Interviewer: A tryptophan on a strand, with a second on a nearby loop, marks this site on a carbohydrate binding domain-containing protein from Vibrio.

The target sequence is: MNKKQVTIMAILGFGLNGCAVEPTASSETAEYKEELITNGRFLQGSEGWWAAGAELKSTDEMGCVTFSQKGKNPWDVILGQSGLALKKGQNYDLQFSALAKQLINIKTLVQHNGAPYTNHFVQDISLTQNLKPFQFSFKPSGDDNNVQLQFQMGTESPTTVCVKDVSLTGPK

The starting minibinder, 72 residues long, is: SLFEDALRRFRAFALRNEAYKGRFEEYERAGSLEELAALAHEIYLDNPDDPEVRDMYQNFMQGLSYLQQQQQ

A model of the two together, with the target as the first chain:
Amino acid sequence: MNKKQVTIMAILGFGLNGCAVEPTASSETAEYKEELITNGRFLQGSEGWWAAGAELKSTDEMGCVTFSQKGKNPWDVILGQSGLALKKGQNYDLQFSALAKQLINIKTLVQHNGAPYTNHFVQDISLTQNLKPFQFSFKPSGDDNNVQLQFQMGTESPTTVCVKDVSLTGPK
Amino acid sequence: SLFEDALRRFRAFALRNEAYKGRFEEYERAGSLEELAALAHEIYLDNPDDPEVRDMYQNFMQGLSYLQQQQQ
């Protein structure tokens, strides 16, 4: 324990903290993370979620959209949640699991809620009938108090797409 | 409410366009949310590249979804 034994270790840190040694220092490495998604587990039905171009139903702790028409734009079919806020330069973690009743490619987006729909994150993903986990990290391009999470599939052949355990976390 | 704000925007767009105005007024007077949603979708399909229409349609479907969830 050096002269900085006050917090060891922090354990730290590194420091030192060590010393070990005192495990209480490890509590200071805990991150203060905030969950931004409301009802991402679908335990309150589809509360907090909306759809366009598709019928939204909650089943088996998943949010599922079913659409019947292939459109011109990916945003012709949307499963979304709005009312999010992001801070420029902070690291955010997006996680969810998803499946589809037939093979499909969809877009996952975190974007400004309105024209010109500026993306903070966008990723094409491939879904099958097997539930598949996804995890992405990103930093927003700017401060934005009016952000939405969307899954877009409007240019794809009609099917059902389900998401489960949807989470977007970042610093408080 | 979020739905009331979305409906107000939808009304403003629909009343500026004679192709939609009469049907919008009829469906609003009847309180027919199903017919209003179908009209919003039709307007969007007629104008898929218009950002004002895209924004109006998405806001209306969001507001309607939340309203219907509150009634459950």
């Amino acid at each position: 324990m050096n002269k900085k034994q006050v917090t060891i270790m922090a354990i730290l840190g590194f420091g030192l903290n060590g010393c070990a040694v005192e495990p209480t220092a490890s509590s200071e490495t805990a991150e203060y993370k905030e969950e931004l998604i409301t009802n991402g587990r679908f335990l309150q039905g589809s509360e907090g979620w909306w759809a366009a171009g598709a019928e939204l139903k909650s089943t088996d702790e998943m949010g599922c959209v079913t659409f019947s028409q292939k459109g011109k734009n990916p945003w012709d079919v949307i499963l979304g949640q709005s009312g999010l806020a992001l801070k420029k330069g902070q690291n955010y973690d997006l996680q969810f699991s998803a499946l589809a009743k037939q093979l499909i490619n969809i877009k996952t987006l975190v974007q400004h809620n309105g024209a010109p729909y500026t993306n903070h994150f966008v990723q094409d993903i491939s879904l099958t009938q097997n539930l598949k986990p996804f995890q992405f990290s990103f930093k927003p391009s700017g401060d934005d108090n009016n952000v939405q999470l969307q899954f877009q599939m409007g240019t794809e052949s009609p099917t059902t797409v389900c998401v489960k355990d949807v989470s977007l976390t970042g610093p408080k | 409410s979020l739905f009331e704000d979305a409906l107000r925007r939808f009304r403003a767009f629909a009343l500026r366009n004679e192709a939609y105005k009469g049907r919008f007024e009829e469906y609003e007077r009847a309180g027919s949310l199903e017919e209003l949603a179908a009209l919003a979708h039709e307007i969007y399909l007629d104008n898929p590249d218009d950002p004002e229409v895209r924004d109006m349609y998405q806001n209306f479907m969001q507001g309607l979804s939340y309203l219907q969830q509150q009634q459950q």

How do they meet?

Designer: The binder's fourth helix lies across that tryptophan, Trp50, and reaches the target's Trp75 and Tyr117, while its third helix meets target Asp76. Every structure and binding effect here comes from computation, not experiment.

Interviewer: Do P48G and R54Y together improve affinity?

Designer: No, predicted affinity is far poorer. Binder Pro48, in a loop, grazes target Asn73 and Trp75, and binder Arg54 rests against Trp75 and Tyr117. The variant has no reliable placement, so neither edit can be singled out.

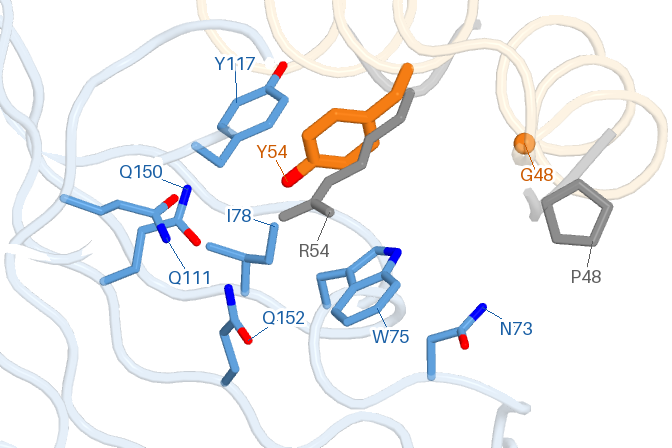
P48G and R54Y near target Asn73, Trp75 and Tyr117, with old side chains gray, new ones orange and target residues blue. Throughout, dashed lines are the polar contacts of just the one model drawn; some don't hold up in repeat predictions, and the text doesn't count them.

Interviewer: Is the S65R variant predicted to be the better binder?

Designer: No, far worse. Binder Ser65, on the fourth helix, sits against target Trp50. With arginine no convincing complex forms, perhaps because the long side chain lacks room.

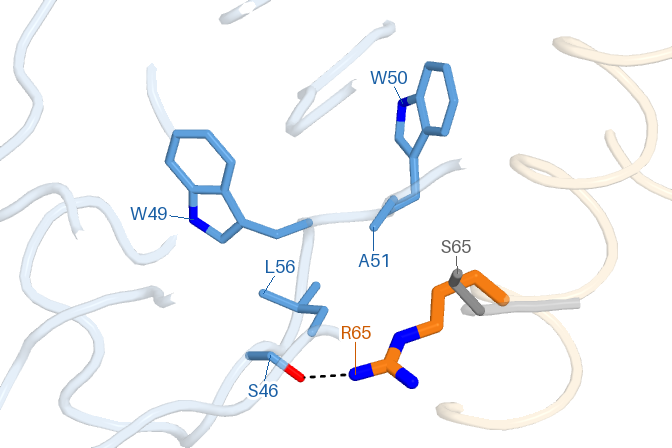
S65R beside target Trp49, Trp50 and Ala51.

Interviewer: Would P51D be a step backward?

Designer: No, a predicted step forward, giving the best design so far. Early in the fourth helix, proline only brushes target Ala115 and Tyr117, whereas aspartate settles against both. That closer fit may outweigh losing binder Tyr57's hydrogen bond to the target's Gly53 backbone.

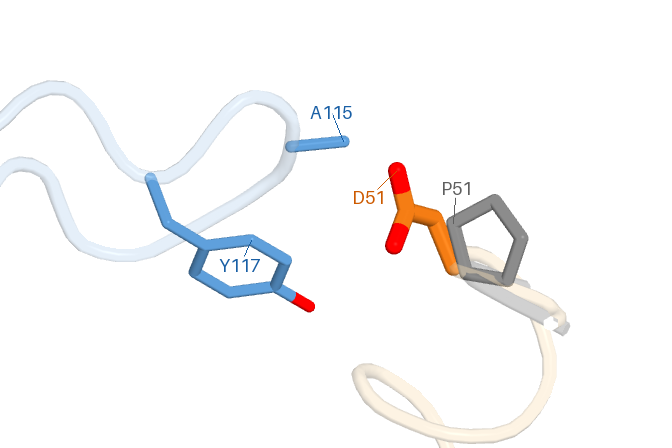
P51D beside target Ala115 and Tyr117.

Interviewer: Would adding D49N and D55P outcompete that design?

Designer: No, it is expected to lose badly. Loop position 49 has no lasting target contact either way. Binder Asp55's backbone hydrogen bond to target Tyr117 disappears, as does binder Asp51's packing. Proline lacks a backbone amide hydrogen and can distort helices, making it the likelier, though unproven, culprit.

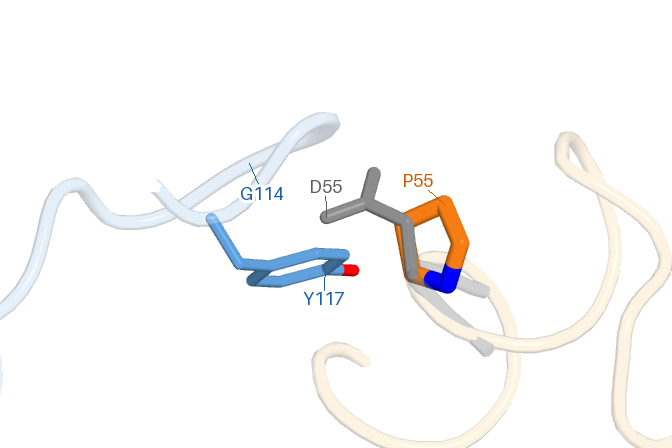
D55P near target Gly114 and Tyr117.

Interviewer: Should Q62K go into affinity maturation?

Designer: No, it seems to undermine predicted binding. Lysine lies against target Trp50 as glutamine does, and binder Tyr66 even gains contact with that ring, so the contacts don't explain the loss.

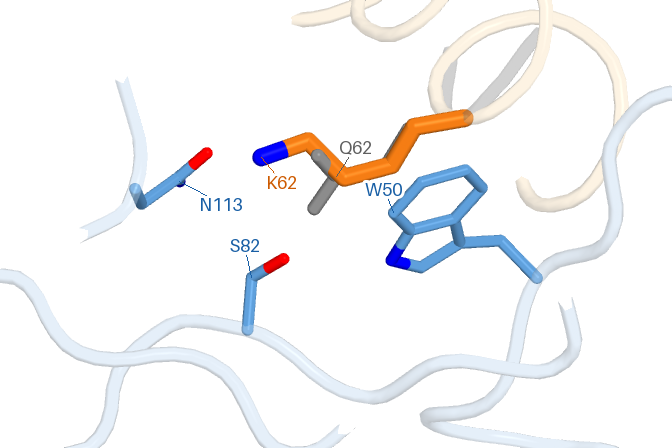
Q62K with target Trp50, Ser82 and Asn113.

Interviewer: Does P48H give better affinity than the best design so far?

Designer: No, computed affinity is about equal, so proline stays. Histidine trades a glancing touch on target Asn73 for packing against Lys72, while binder Asp51 loses target Tyr117. These changes may cancel.

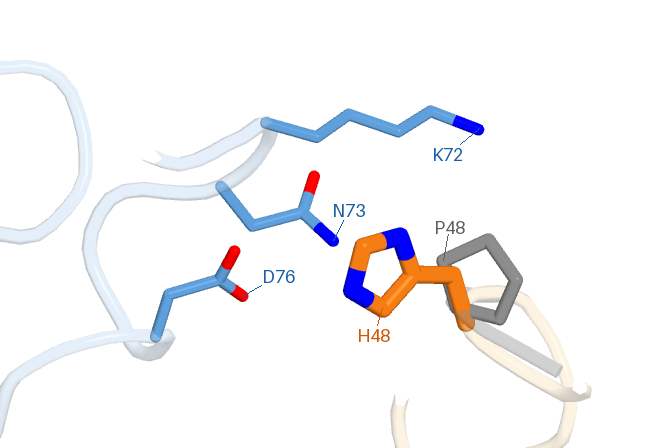
P48H near target Lys72, Asn73 and Asp76.

Interviewer: Do R54Y and Y57W make the better binder this round?

Designer: No, it is predicted worse. Binder Tyr54 keeps target Trp75 and Tyr117 and adds Ile78; binder Trp57 keeps target Ala52 and adds Gly53 and Asp76. Binder Gln58 gains hydrogen bonds to target Asn113 and Gln150 but leaves Ile78. At target Tyr117, binder Asp55 swaps its backbone bond for a side-chain one, and Asp51 loses contact. Bigger rings may shift the helix unfavorably despite the added contacts.

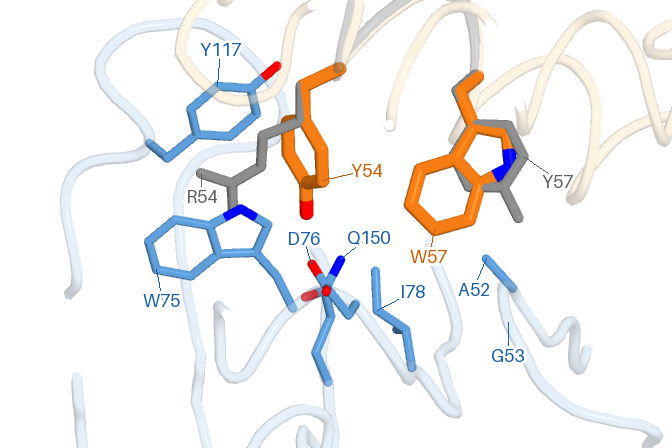
R54Y and Y57W among target Ala52, Trp75, Ile78 and Tyr117.

Interviewer: Would D55S with S65T set the binder back?

Designer: No, modelled binding improves, and both carry forward. Binder Ser55 retains the backbone bond to target Tyr117, Thr65 stays against target Trp50, and binder Tyr66 joins it there. Threonine's extra methyl may improve the fit, or removing a charge at 55 may help; this round cannot separate them.

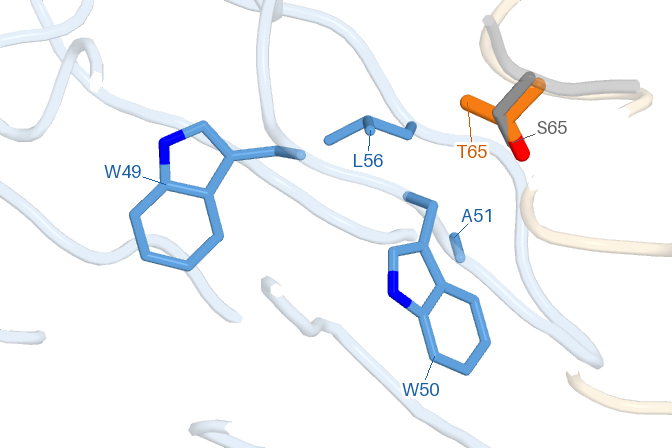
S65T beside target Trp50, Ala51 and Leu56.

Interviewer: Would a variant with Y44F and Y66F win the competition for the target?

Designer: No, it is predicted to lose. On the third helix, Phe44 still touches target Trp75 and Asp76 but cannot hydrogen-bond to the aspartate. Binder Phe66 loses the bond to the target's Gly48 backbone, plus contact with Trp49. Either missing hydroxyl could be responsible.

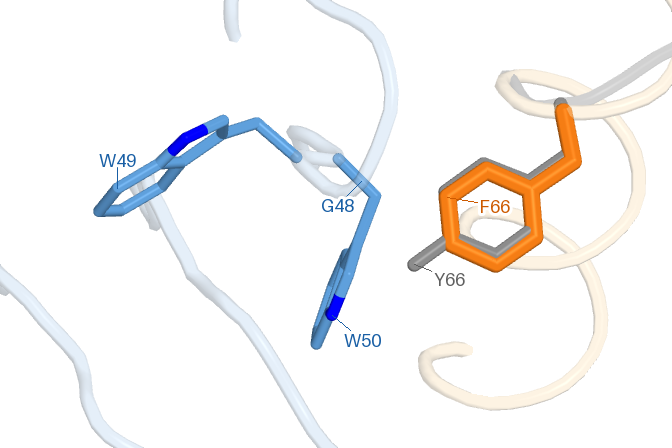
Y66F beside target Gly48, Trp49 and Trp50.

Interviewer: Does Q62K belong in maturation now that Ser55 and Thr65 are present?

Designer: No, it again weakens computed binding, though contact with target Trp50 persists. Positive charge may be unwelcome here.

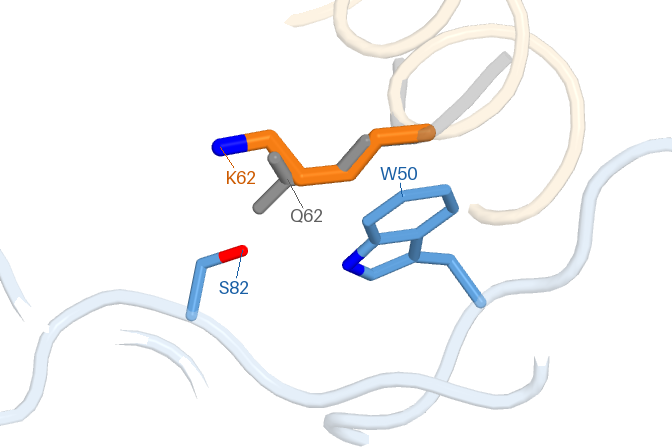
Q62K near target Trp50 and Ser82.

Interviewer: Does Y44Q raise affinity?

Designer: Yes, predicted affinity rises, making this the best design so far. Glutamine keeps the hydrogen bond to target Asp76 and gives up the ring's packing. Binder His41 now reaches target Gly53 and Gln69, and binder Leu45 reaches target Gly71. A slimmer donor may let the third helix settle closer, compensating as binder Asp51 leaves target Tyr117 and binder Tyr66 leaves target Gly48.

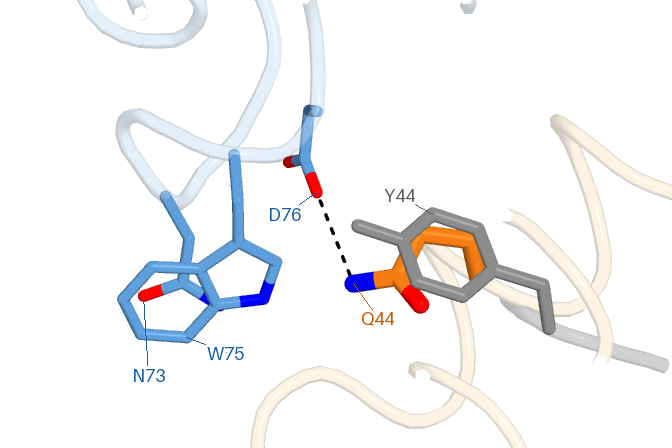
Y44Q with target Asn73, Trp75 and Asp76.

Interviewer: Is Q44F predicted to bind better?

Designer: No, worse. Phenylalanine lies against target Trp75 and Asp76, and binder Asp51 and Tyr66 recover their contacts, but the Asp76 hydrogen bond and the gains at binder His41 and Leu45 vanish. This suggests a slim polar group suits position 44.

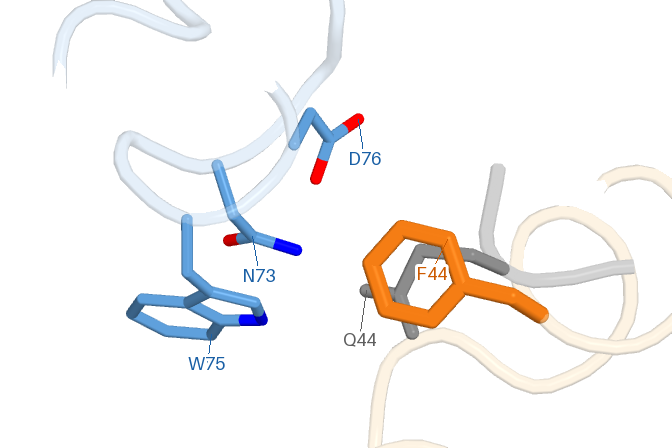
Q44F with target Asn73, Trp75 and Asp76.

Interviewer: Would P48R be a step backward?

Designer: Yes, modelled binding worsens. Arginine keeps the loop's backbone bond to target Asn73 but loses proline's contact with target Lys72, possibly through charge repulsion. Binder His41 also disengages, although Asp51 regains target Tyr117.

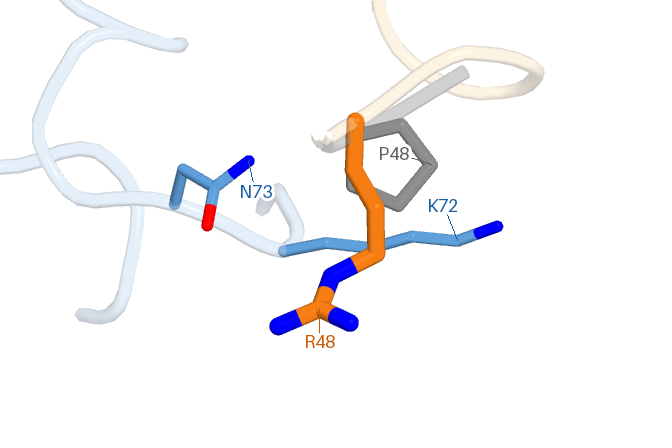
P48R beside target Lys72 and Asn73.

Interviewer: Would T65S outcompete the best design so far?

Designer: Plausibly not; the predictions are evenly matched, and threonine stays. Both residues touch target Trp50 and hydrogen-bond to the backbone of target Ala51, so the methyl seems dispensable here.

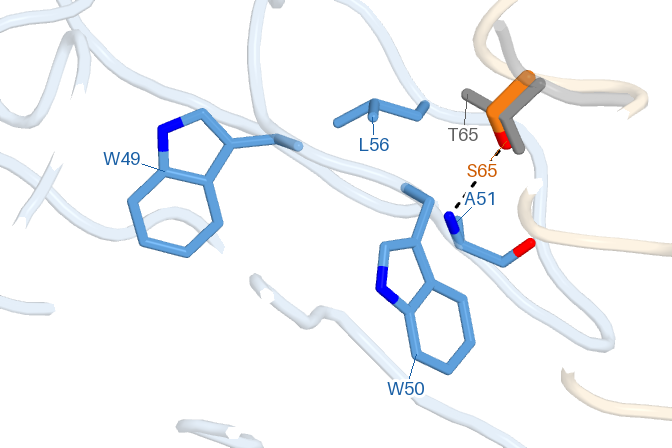
T65S near target Trp50 and Ala51.

Interviewer: Should R54W and Q69E go into maturation?

Designer: No, they severely undermine predicted binding, leaving no dependable bound arrangement. Beforehand, binder Arg54 lies against target Trp75 and Tyr117, and binder Gln69 hydrogen-bonds to target Ser46 and Trp49. Tryptophan may be too bulky, or glutamate may fail because it cannot donate hydrogen bonds as an amide does.

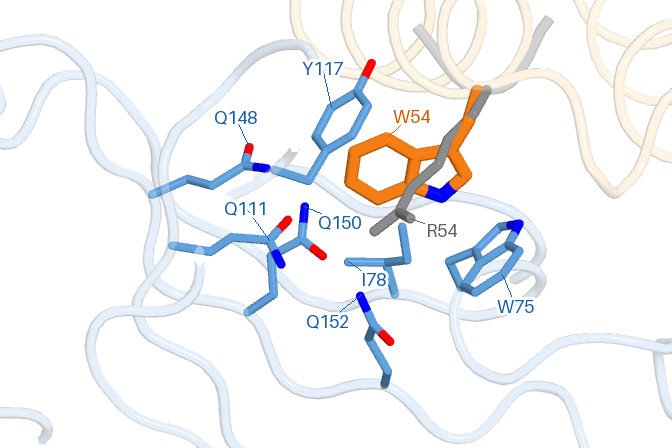
R54W among target Trp75, Ile78 and Tyr117.

Interviewer: Does L45F bring better affinity?

Designer: No, expected affinity is about equal, so leucine stays. Phenylalanine keeps contact with target Gly71 and the backbone bond to Lys72, but leans on Lys72 instead of target Gln69 and Asp76. Binder Gln44 gains packing against Asp76 while His41 loses target Gly53, apparently an even trade.

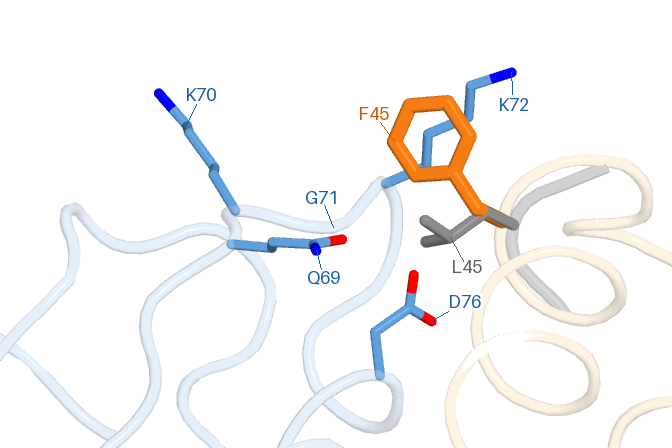
L45F near target Gln69, Gly71, Lys72 and Asp76.

Interviewer: Is Q62E predicted to make the better binder?

Designer: No, a comparable one, and it isn't kept. Glutamate stays against target Trp50 and adds a hydrogen bond to target Ser82, perhaps offset by the cost of taking a charge out of water.

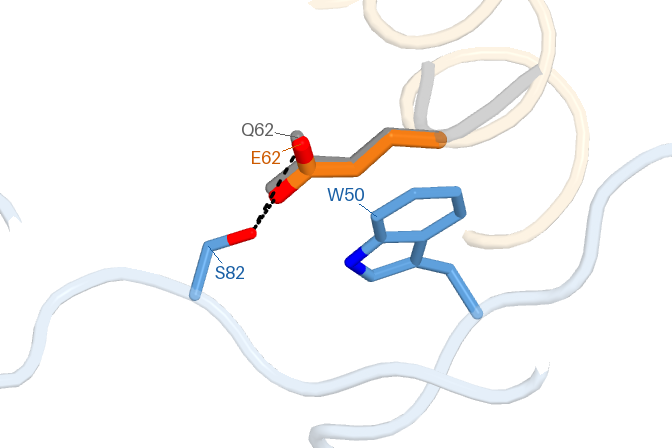
Q62E beside target Trp50 and Ser82.

Interviewer: Which design comes out best overall?

Designer: The one carrying Y44Q, P51D, D55S and S65T. It has a confidently modelled interface and is predicted to bind far better than the start.

Its sequence is: SLFEDALRRFRAFALRNEAYKGRFEEYERAGSLEELAALAHEIQLDNPDDDEVRSMYQNFMQGLTYLQQQQQ

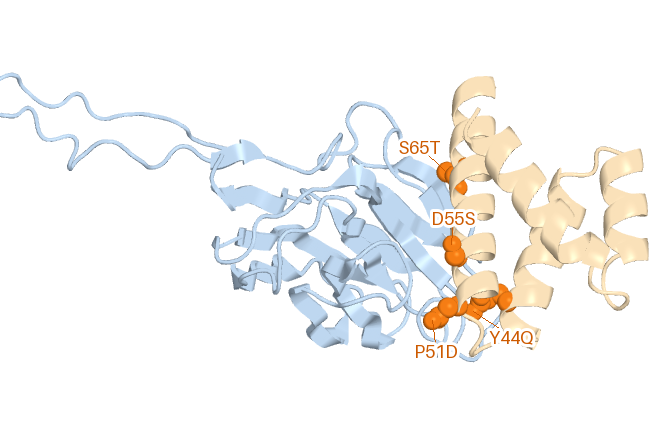
The final complex, with the target pale blue, the binder pale orange and side chains changed from the start as orange spheres.

Interviewer: What does this target want from a binder?

Designer: The predictions favor a helix covering target Trp50 with binder Gln58, Gln62, Tyr66 and a small hydroxyl residue at 65; glutamate is tolerated at 62. Binder Tyr57 and Met61 cover target Ala52, and binder Gln69 bonds to the target's Ser46 loop. At the helix's other end, they favor Asp51 against target Ala115, Arg54 against target Trp75 and Tyr117, and a backbone at 55 free to bond to Tyr117. On the third helix, they favor a slim hydrogen-bond donor at 44 for target Asp76, with binder His41 and Leu45 packed alongside.

They disfavor phenylalanine at binder position 44, arginine at 48 or 65, and lysine at 62. Aromatics at 54 and proline at 55 also look risky, though they appear only in paired edits.